Interviewer: The target is a Fido domain-containing protein from Bacillales: MYVALTREQIIGLHDELLNLYGGMPGEKEPGLIDSLVVKPFTTYFGEEQYPGLFLKAAVYLHGFAIAQYFNDGNKRTGVYCALVFLDLNGYELTASWEELYDVALMVANKQMGLDELAIWLESNSVERRENDNE

The starting nanobody, numbered sequentially along its chain, is: QVQLVESGGGLVQVGGSLRLSCVVSGSDGPILIMGWYRQAPGKRREMVADILGEDFARYAGSVKGRFTISRDNAKKTSYLQMNNVKPEDTGVYYCRLLIIRSYWGQGTQVTVSS

Computed backbone of the complex, before any changes:
Amino acid sequence: MYVALTREQIIGLHDELLNLYGGMPGEKEPGLIDSLVVKPFTTYFGEEQYPGLFLKAAVYLHGFAIAQYFNDGNKRTGVYCALVFLDLNGYELTASWEELYDVALMVANKQMGLDELAIWLESNSVERRENDNE
Amino acid sequence: QVQLVESGGGLVQVGGSLRLSCVVSGSDGPILIMGWYRQAPGKRREMVADILGEDFARYAGSVKGRFTISRDNAKKTSYLQMNNVKPEDTGVYYCRLLIIRSYWGQGTQVTVSS
Repeated sequence: MYVALTREQIIGLHDELLNLYGGMPGEKEPGLIDSLVVKPFTTYFGEEQYPGLFLKAAVYLHGFAIAQYFNDGNKRTGVYCALVFLDLNGYELTASWEELYDVALMVANKQMGLDELAIWLESNSVERRENDNE
Repeated sequence: QVQLVESGGGLVQVGGSLRLSCVVSGSDGPILIMGWYRQAPGKRREMVADILGEDFARYAGSVKGRFTISRDNAKKTSYLQMNNVKPEDTGVYYCRLLIIRSYWGQGTQVTVSS
């Protein structure tokens, strides 16, 4: 089963990014991110709504890109959440920061949907090899 | 240019302790995860521990309770405290980072003898 990001991890990532890049701290409203924390693993009537690793990663990025959970740094937080989520589950992005941030902007501008984003993430990721001789 | 320098390896007796360090230079963005992997002769490289931020550590089952990972973000340094070492802990220990992509150090040898 996949390792989910916790509320505390998402907040910690956001806070670290603000320490480095600046911006207004905090959630836009108290508790607002709780819905995103649970969203990738949501089930209805026992059925996963976002099956698969890359669709779940896309939910993190897409959610932050289209909504304001924090006062600042939402798109960047979404990117890093997806990146960390994939890494914790044994996958590494092969795309550059510029490519990944451009994709996040496309999502924010509604030029790329959730399913398209999941496909993009999968196409730009490789499974981490336990032996990196190759 | 990101550079990783592992240190602290060497010879240690069974039941003893070592502290490994990894100092990072040249990084342009946040270091999201710092971690340690190891490779014994003839075996695959395996995860030993990693840490997200300063608070969220994970451990391989074989080292849980004996090893502790920590990091100092101001010094861009991670530490692996290895206590109560066993012969199966012998191997080359590699520092690993996640910034946007992963970065690996060149490794430091740990040898555990009886």

Designer: Every structure and outcome here is computed rather than measured, with each mutation's effect inferred from how a model rates the predicted interface.

Interviewer: What does G29S do? The binder's Gly29, in CDR1, only grazes target Tyr21.

Designer: Predicted binding is reduced, so the starting design remains the incumbent. Ser29 holds no lasting contact with the target, and losing so faint a touch hardly explains the result.

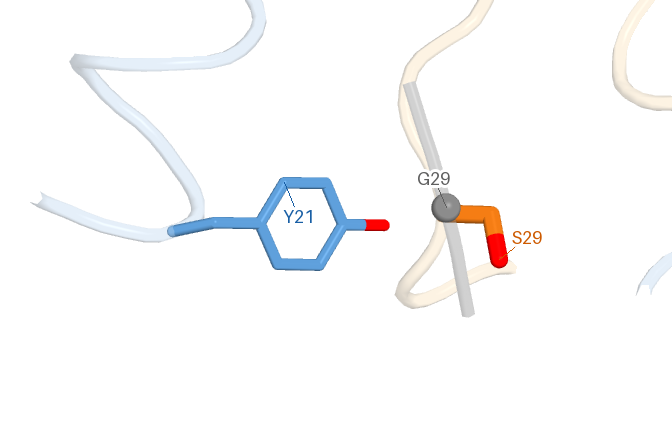
G29S near target Tyr21, with the old side chain in gray, the new one in orange and target residues in blue. The close-ups each come from a single predicted structure, whose polar contacts are dashed; the text counts only contacts that most of the models share.

Interviewer: And L98F? Leu98, in CDR3, rests against target Leu83 and Asp87.

Designer: That mutant's predicted binding is greatly reduced, and the model cannot place it confidently on the target. The likely reason is that a rigid aromatic ring does not fit where leucine meets this helix. Leu98 stays.

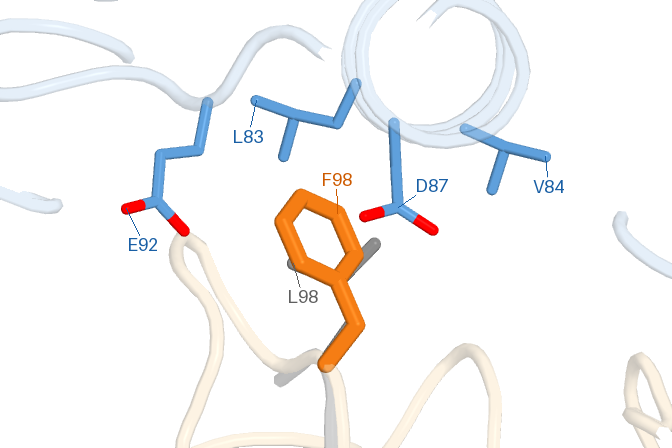
L98F with target Leu83, Val84, Asp87 and Glu92.

Interviewer: What about L32F in CDR1, where the leucine sits on target Tyr80, Leu83 and Val84?

Designer: It reduces predicted binding and is dropped. Phe32 keeps Tyr80 and Val84 and reaches target Leu13, Glu16 and Leu17, but gives up Leu83. The binder's Pro30 also loses target Tyr21 and Tyr80, so the ring may gain its contacts by unsettling the loop.

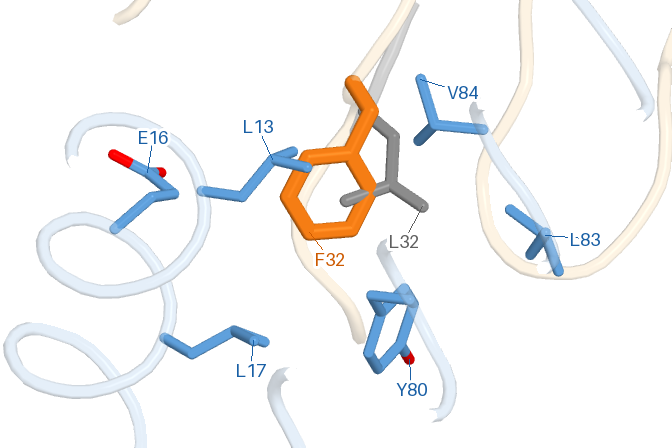
L32F among target Leu13, Glu16, Leu17, Tyr80, Leu83 and Val84.

Interviewer: Take P30L/I100V. Pro30 in CDR1 touches target Leu20, Tyr21 and Tyr80, and Ile100 in CDR3 touches target Trp97.

Designer: Predicted binding is improved, and this mutant becomes the incumbent. Leu30 lies against Glu16 and Tyr80, while Val100 keeps Trp97. Leucine may settle onto the helices better than the constrained proline, but with both mutations arriving together, neither can take the credit.

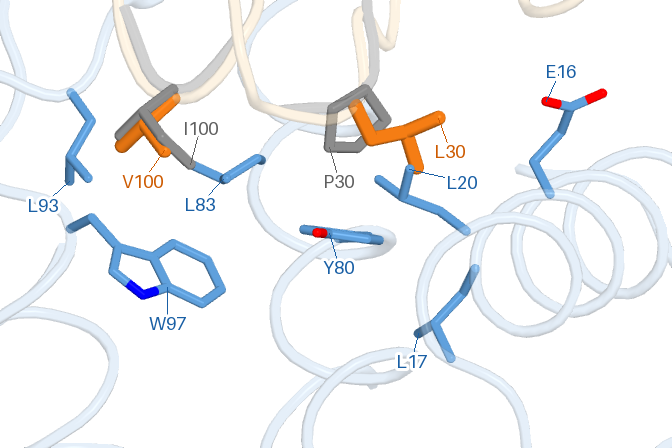
P30L/I100V with target Glu16, Leu20, Tyr80 and Trp97.

Interviewer: How does R101Y fare? Arg101, in CDR3, just brushes target Leu93.

Designer: We see reduced predicted binding, so the arginine stays. Tyr101 skims target Leu93, Ala95, Ser96 and Trp97 without settling on any. Perhaps such glancing contacts cannot make up for losing a positive charge near an acidic target.

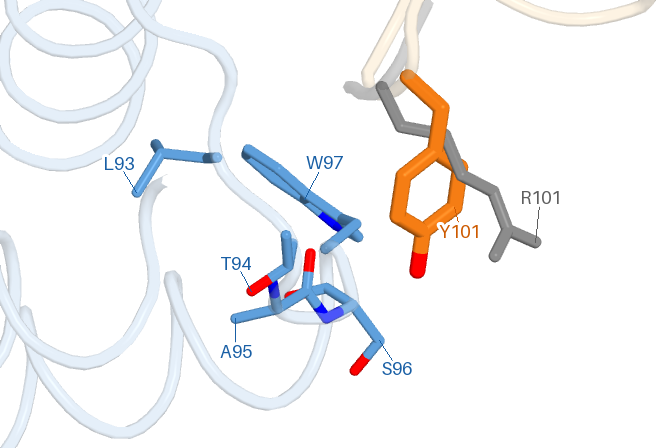
R101Y beside target Leu93, Ala95, Ser96 and Trp97.

Interviewer: And F56Q/R58S, both in CDR2? Phe56 lies on target Glu8 and Gln9. Arg58 leans on target Leu88 and hydrogen-bonds to its backbone.

Designer: Predicted binding is sharply reduced, with no reliable docking, and the incumbent stands. Glutamine lacks the ring's flat surface, and serine is probably too short to reach Leu88. Either loss, or both, could be responsible.

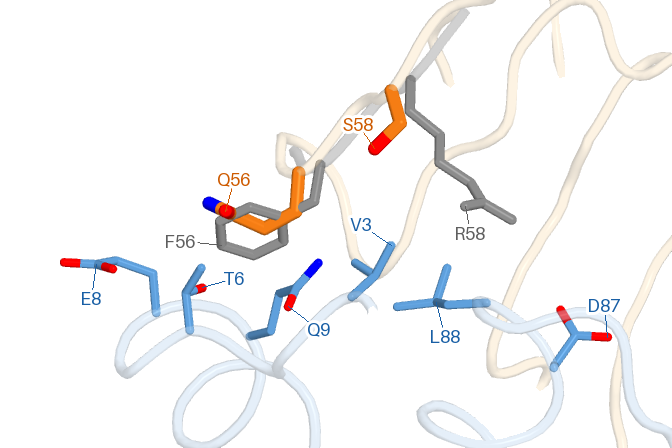
F56Q/R58S near target Glu8, Gln9 and Leu88.

Interviewer: What happens with L32F/F56T? Leu32 covers target Tyr80, Leu83 and Val84, and Phe56 covers target Glu8 and Gln9.

Designer: Predicted binding is much reduced, and the pair is discarded. No trustworthy complex emerges. L32F alone cost less, which suggests that removing the Phe56 ring adds harm, though that comparison was made on the starting design.

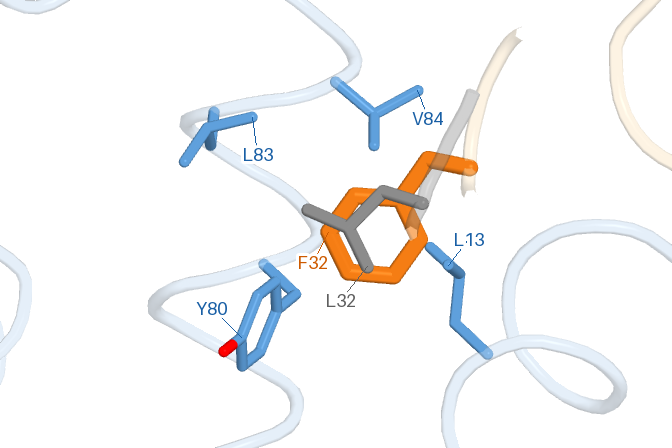
The L32F mutation with target Leu13, Tyr80, Leu83 and Val84.

Interviewer: How about I33F? This CDR1 isoleucine presses against target Asp87.

Designer: The model gives greatly reduced predicted binding and no dependable placement, so Ile33 stays. Binder Arg96 and Leu98 also converge on Asp87, and a ring may crowd that junction.

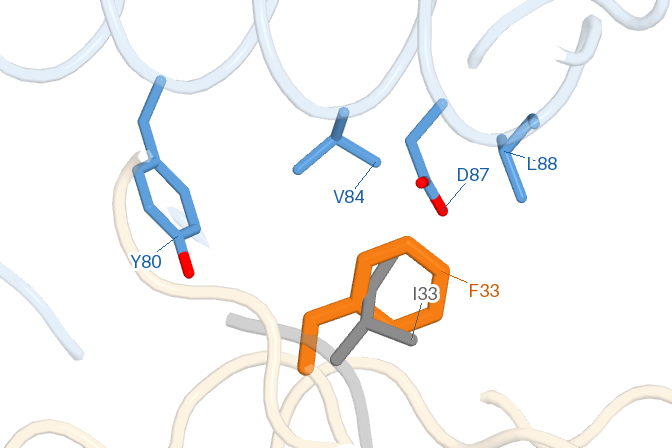
I33F with target Tyr80, Val84, Asp87 and Leu88.

Interviewer: And I99V, in CDR3, where the isoleucine has only a faint contact with target Leu83?

Designer: Predicted binding is essentially unchanged, and the incumbent is kept. Val99 grazes Leu83 in the same way, and binder Leu30 picks up target Leu17. The missing methyl group apparently did little at the interface.

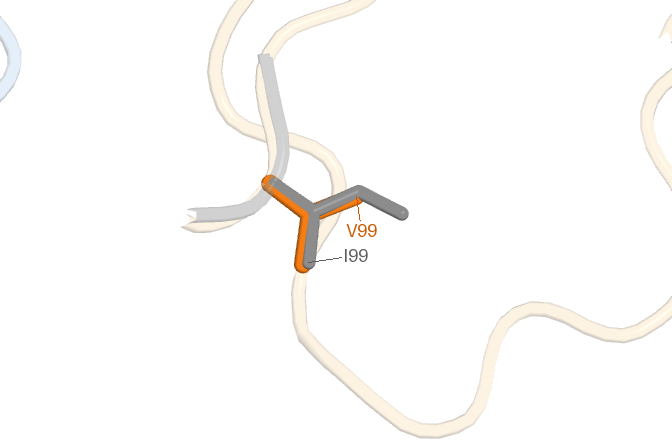
I99V, with no target residue near enough to be drawn.

Interviewer: What of D50S? Asp50, in CDR2, sits near target Asp87, another negative charge.

Designer: It leaves predicted binding about the same and is not carried forward. Ser50 removes the like-charge pairing but makes no stable contact of its own. The repulsion may be mild, perhaps because the binder's Arg96 already pairs with Asp87.

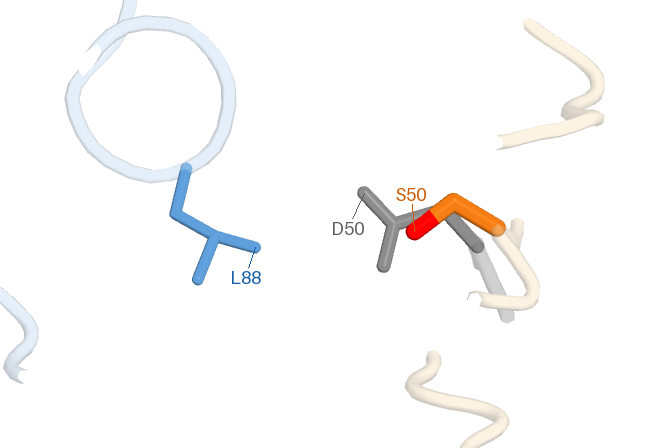
D50S near target Leu88.

Interviewer: Consider L52K. Leu52, in CDR2, nestles against target Gln9 and Val84.

Designer: Predicted binding is severely reduced, and the model finds no convincing arrangement. Lysine trades a branched, nonpolar side chain for a long, charged one, which probably fits poorly against Val84. The leucine is retained.

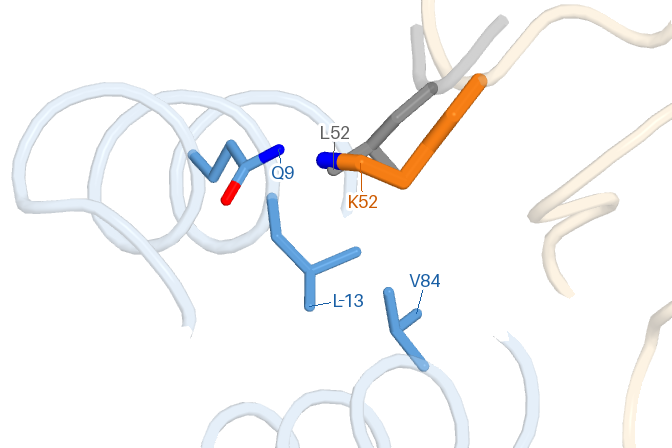
L52K with target Gln9, Leu13 and Val84.

Interviewer: And V100I/S102T in CDR3? Val100 touches target Trp97, and Ser102 hydrogen-bonds to target Glu92.

Designer: With predicted binding practically unchanged, the incumbent holds. Ile100 still meets Trp97, and Thr102 keeps the hydrogen bond while adding some packing against Glu92. Both swaps preserve the chemistry. This hints that position 30 drove the earlier gain, though S102T clouds the comparison.

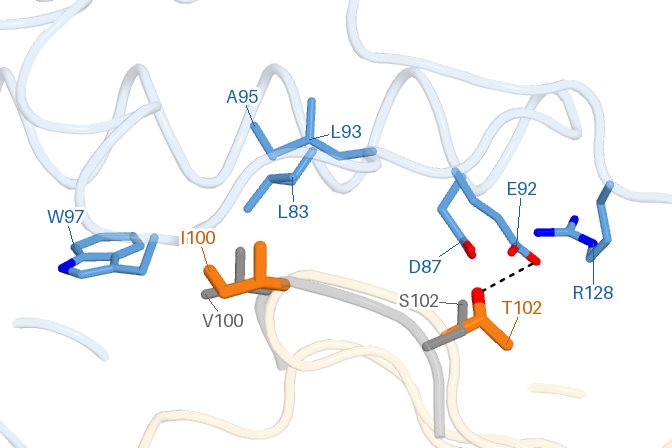
V100I/S102T with target Glu92, Leu93 and Trp97.

Interviewer: What does G53L do? Gly53, in CDR2, has no consistent contact with the target.

Designer: It improves predicted binding, giving a new incumbent. Leu53 lies across target Gly12, Leu13 and Glu16, and binder Leu30 now reaches target Leu20. Because Gly12 has no side chain, it probably leaves a hollow on the helix that leucine can fill. Binder Arg44 also comes near target Arg129, a like charge.

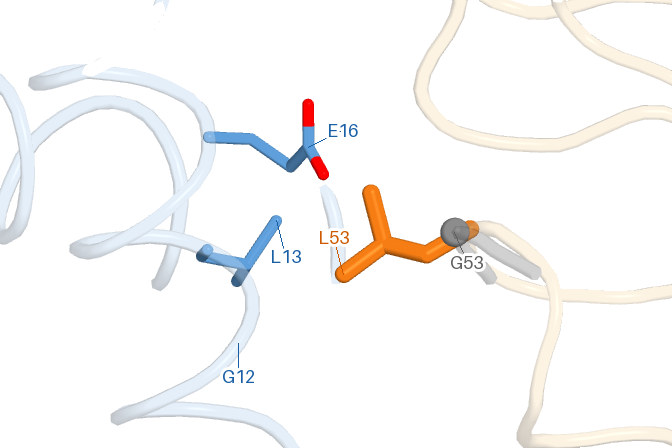
G53L against target Gly12, Leu13 and Glu16.

Interviewer: How does F56V/R58H go? Phe56 still rests on target Glu8 and Gln9, and Arg58 on target Leu88, with its backbone hydrogen bond.

Designer: Predicted binding is heavily reduced, no credible binding mode remains, and the pair is rejected. Both replacements are shorter and may fall short of the target. Every mutant lacking Phe56 has fared very poorly, but each carries a second mutation, so its share is uncertain.

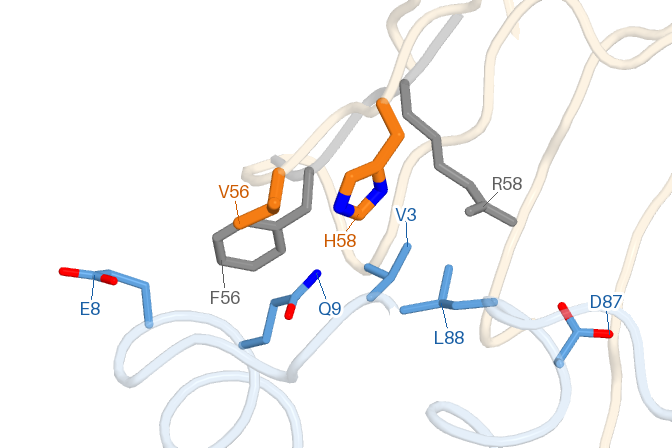
F56V/R58H near target Glu8, Gln9 and Leu88.

Interviewer: And L30R? In CDR1, Leu30 now touches target Glu16, Leu20 and Tyr80.

Designer: Reduced predicted binding is the result, so Leu30 stays. Arg30 keeps Glu16 and Leu20 and forms a salt bridge with Glu16, but it loses Tyr80, and several contacts elsewhere rearrange. Nonpolar contact with Tyr80, which both proline and leucine provide, may be worth more than a charge pair here.

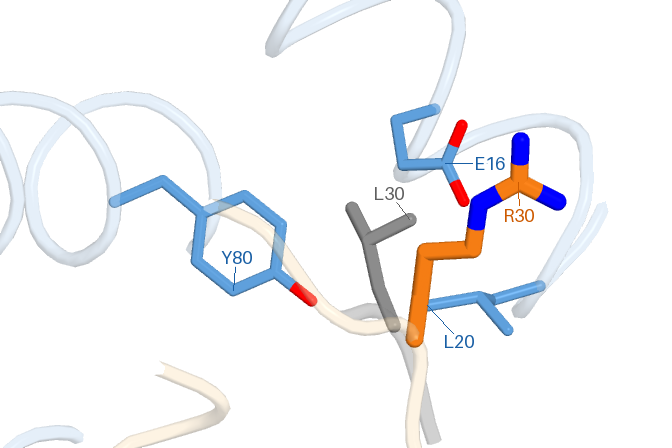
L30R with target Glu16, Leu20 and Tyr80.

Interviewer: What about G29L? In the incumbent, CDR1's Gly29 has no persistent target contact.

Designer: Predicted binding is improved, and this mutant takes over as incumbent. Leu29 has no persistent contact either. In the binder's framework, Arg45 gains a backbone-to-backbone hydrogen bond with target Glu130, and Arg44 is no longer near target Arg129. The effect may be indirect, but simply replacing a flexible glycine cannot be the whole story, since serine hurt the starting design. The contacts leave the cause unclear.

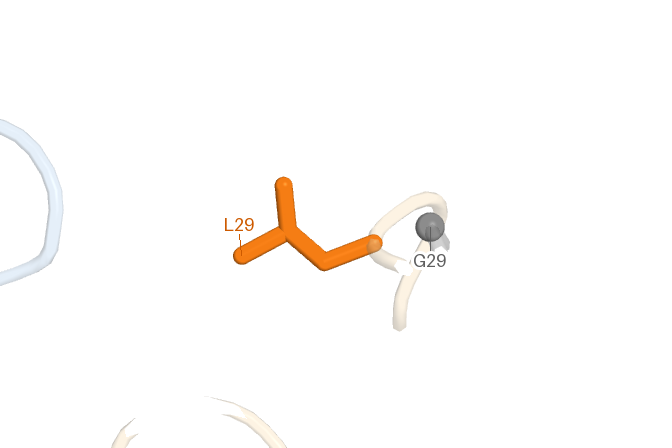
G29L, with no target residue close enough to appear.

Interviewer: And L52M, replacing the CDR2 leucine that meets target Gln9 and Val84?

Designer: Predicted binding is greatly reduced, so the incumbent stays. The nanobody shifts on the target, Met52 holds no regular contact, and binder Trp104 loses target Arg128. Methionine is nonpolar, so charge need not explain the lysine result. Both replacements are longer and unbranched, which suggests that this site needs leucine's shape.

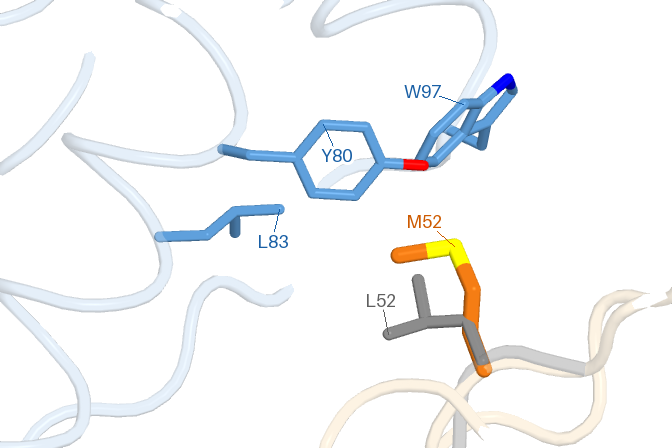
L52M, with the earlier binder overlaid on the mutant's pose and target Tyr80, Leu83 and Trp97 drawn.

Interviewer: Which design comes out best overall?

Designer: The incumbent carrying G29L/P30L/G53L/I100V. Its predicted binding is greatly improved over the start, and its interface is modelled with confidence. Its sequence is: QVQLVESGGGLVQVGGSLRLSCVVSGSDLLILIMGWYRQAPGKRREMVADILLEDFARYAGSVKGRFTISRDNAKKTSYLQMNNVKPEDTGVYYCRLLIVRSYWGQGTQVTVSS

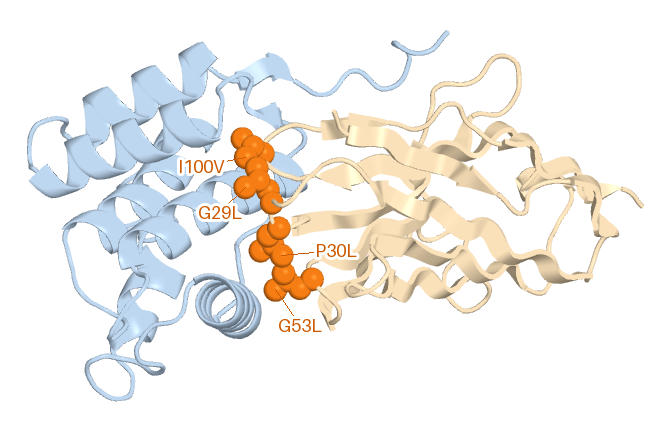
The whole final complex, with the target in pale blue, the binder in pale orange and side chains that differ from the start as orange spheres.

Interviewer: What does this target want from a binder?

Designer: The predictions favor aliphatic side chains fitted closely to its helices. Binder Leu30 and Leu32 share target Tyr80, Leu52 meets target Gln9 and Val84, and Leu53 covers target Gly12, Leu13 and Glu16. Binder Ile33 and Leu98 flank target Asp87. Leucine is also favored at binder position 29, for unclear reasons.

In CDR2, the predictions support keeping the Phe56 ring on target Glu8 and Gln9 together with the long Arg58 on target Leu88. In CDR3, valine or isoleucine at 100 appears to suit target Trp97, and serine or threonine at 102 offers a hydroxyl to target Glu92. Binder Arg96 forms salt bridges with target Asp87 and Glu92, while framework Tyr37, Arg45 and Trp104 meet the target's tail from Arg128 to Glu130, though none of those binder residues was varied.

The predictions disfavor phenylalanine at binder positions 32, 33 and 98, lysine or methionine at 52, arginine at 30, serine at 29 and tyrosine at 101. Covering an unused patch of helix looks more promising than enlarging a side chain that already fits, or giving up nonpolar packing for a salt bridge.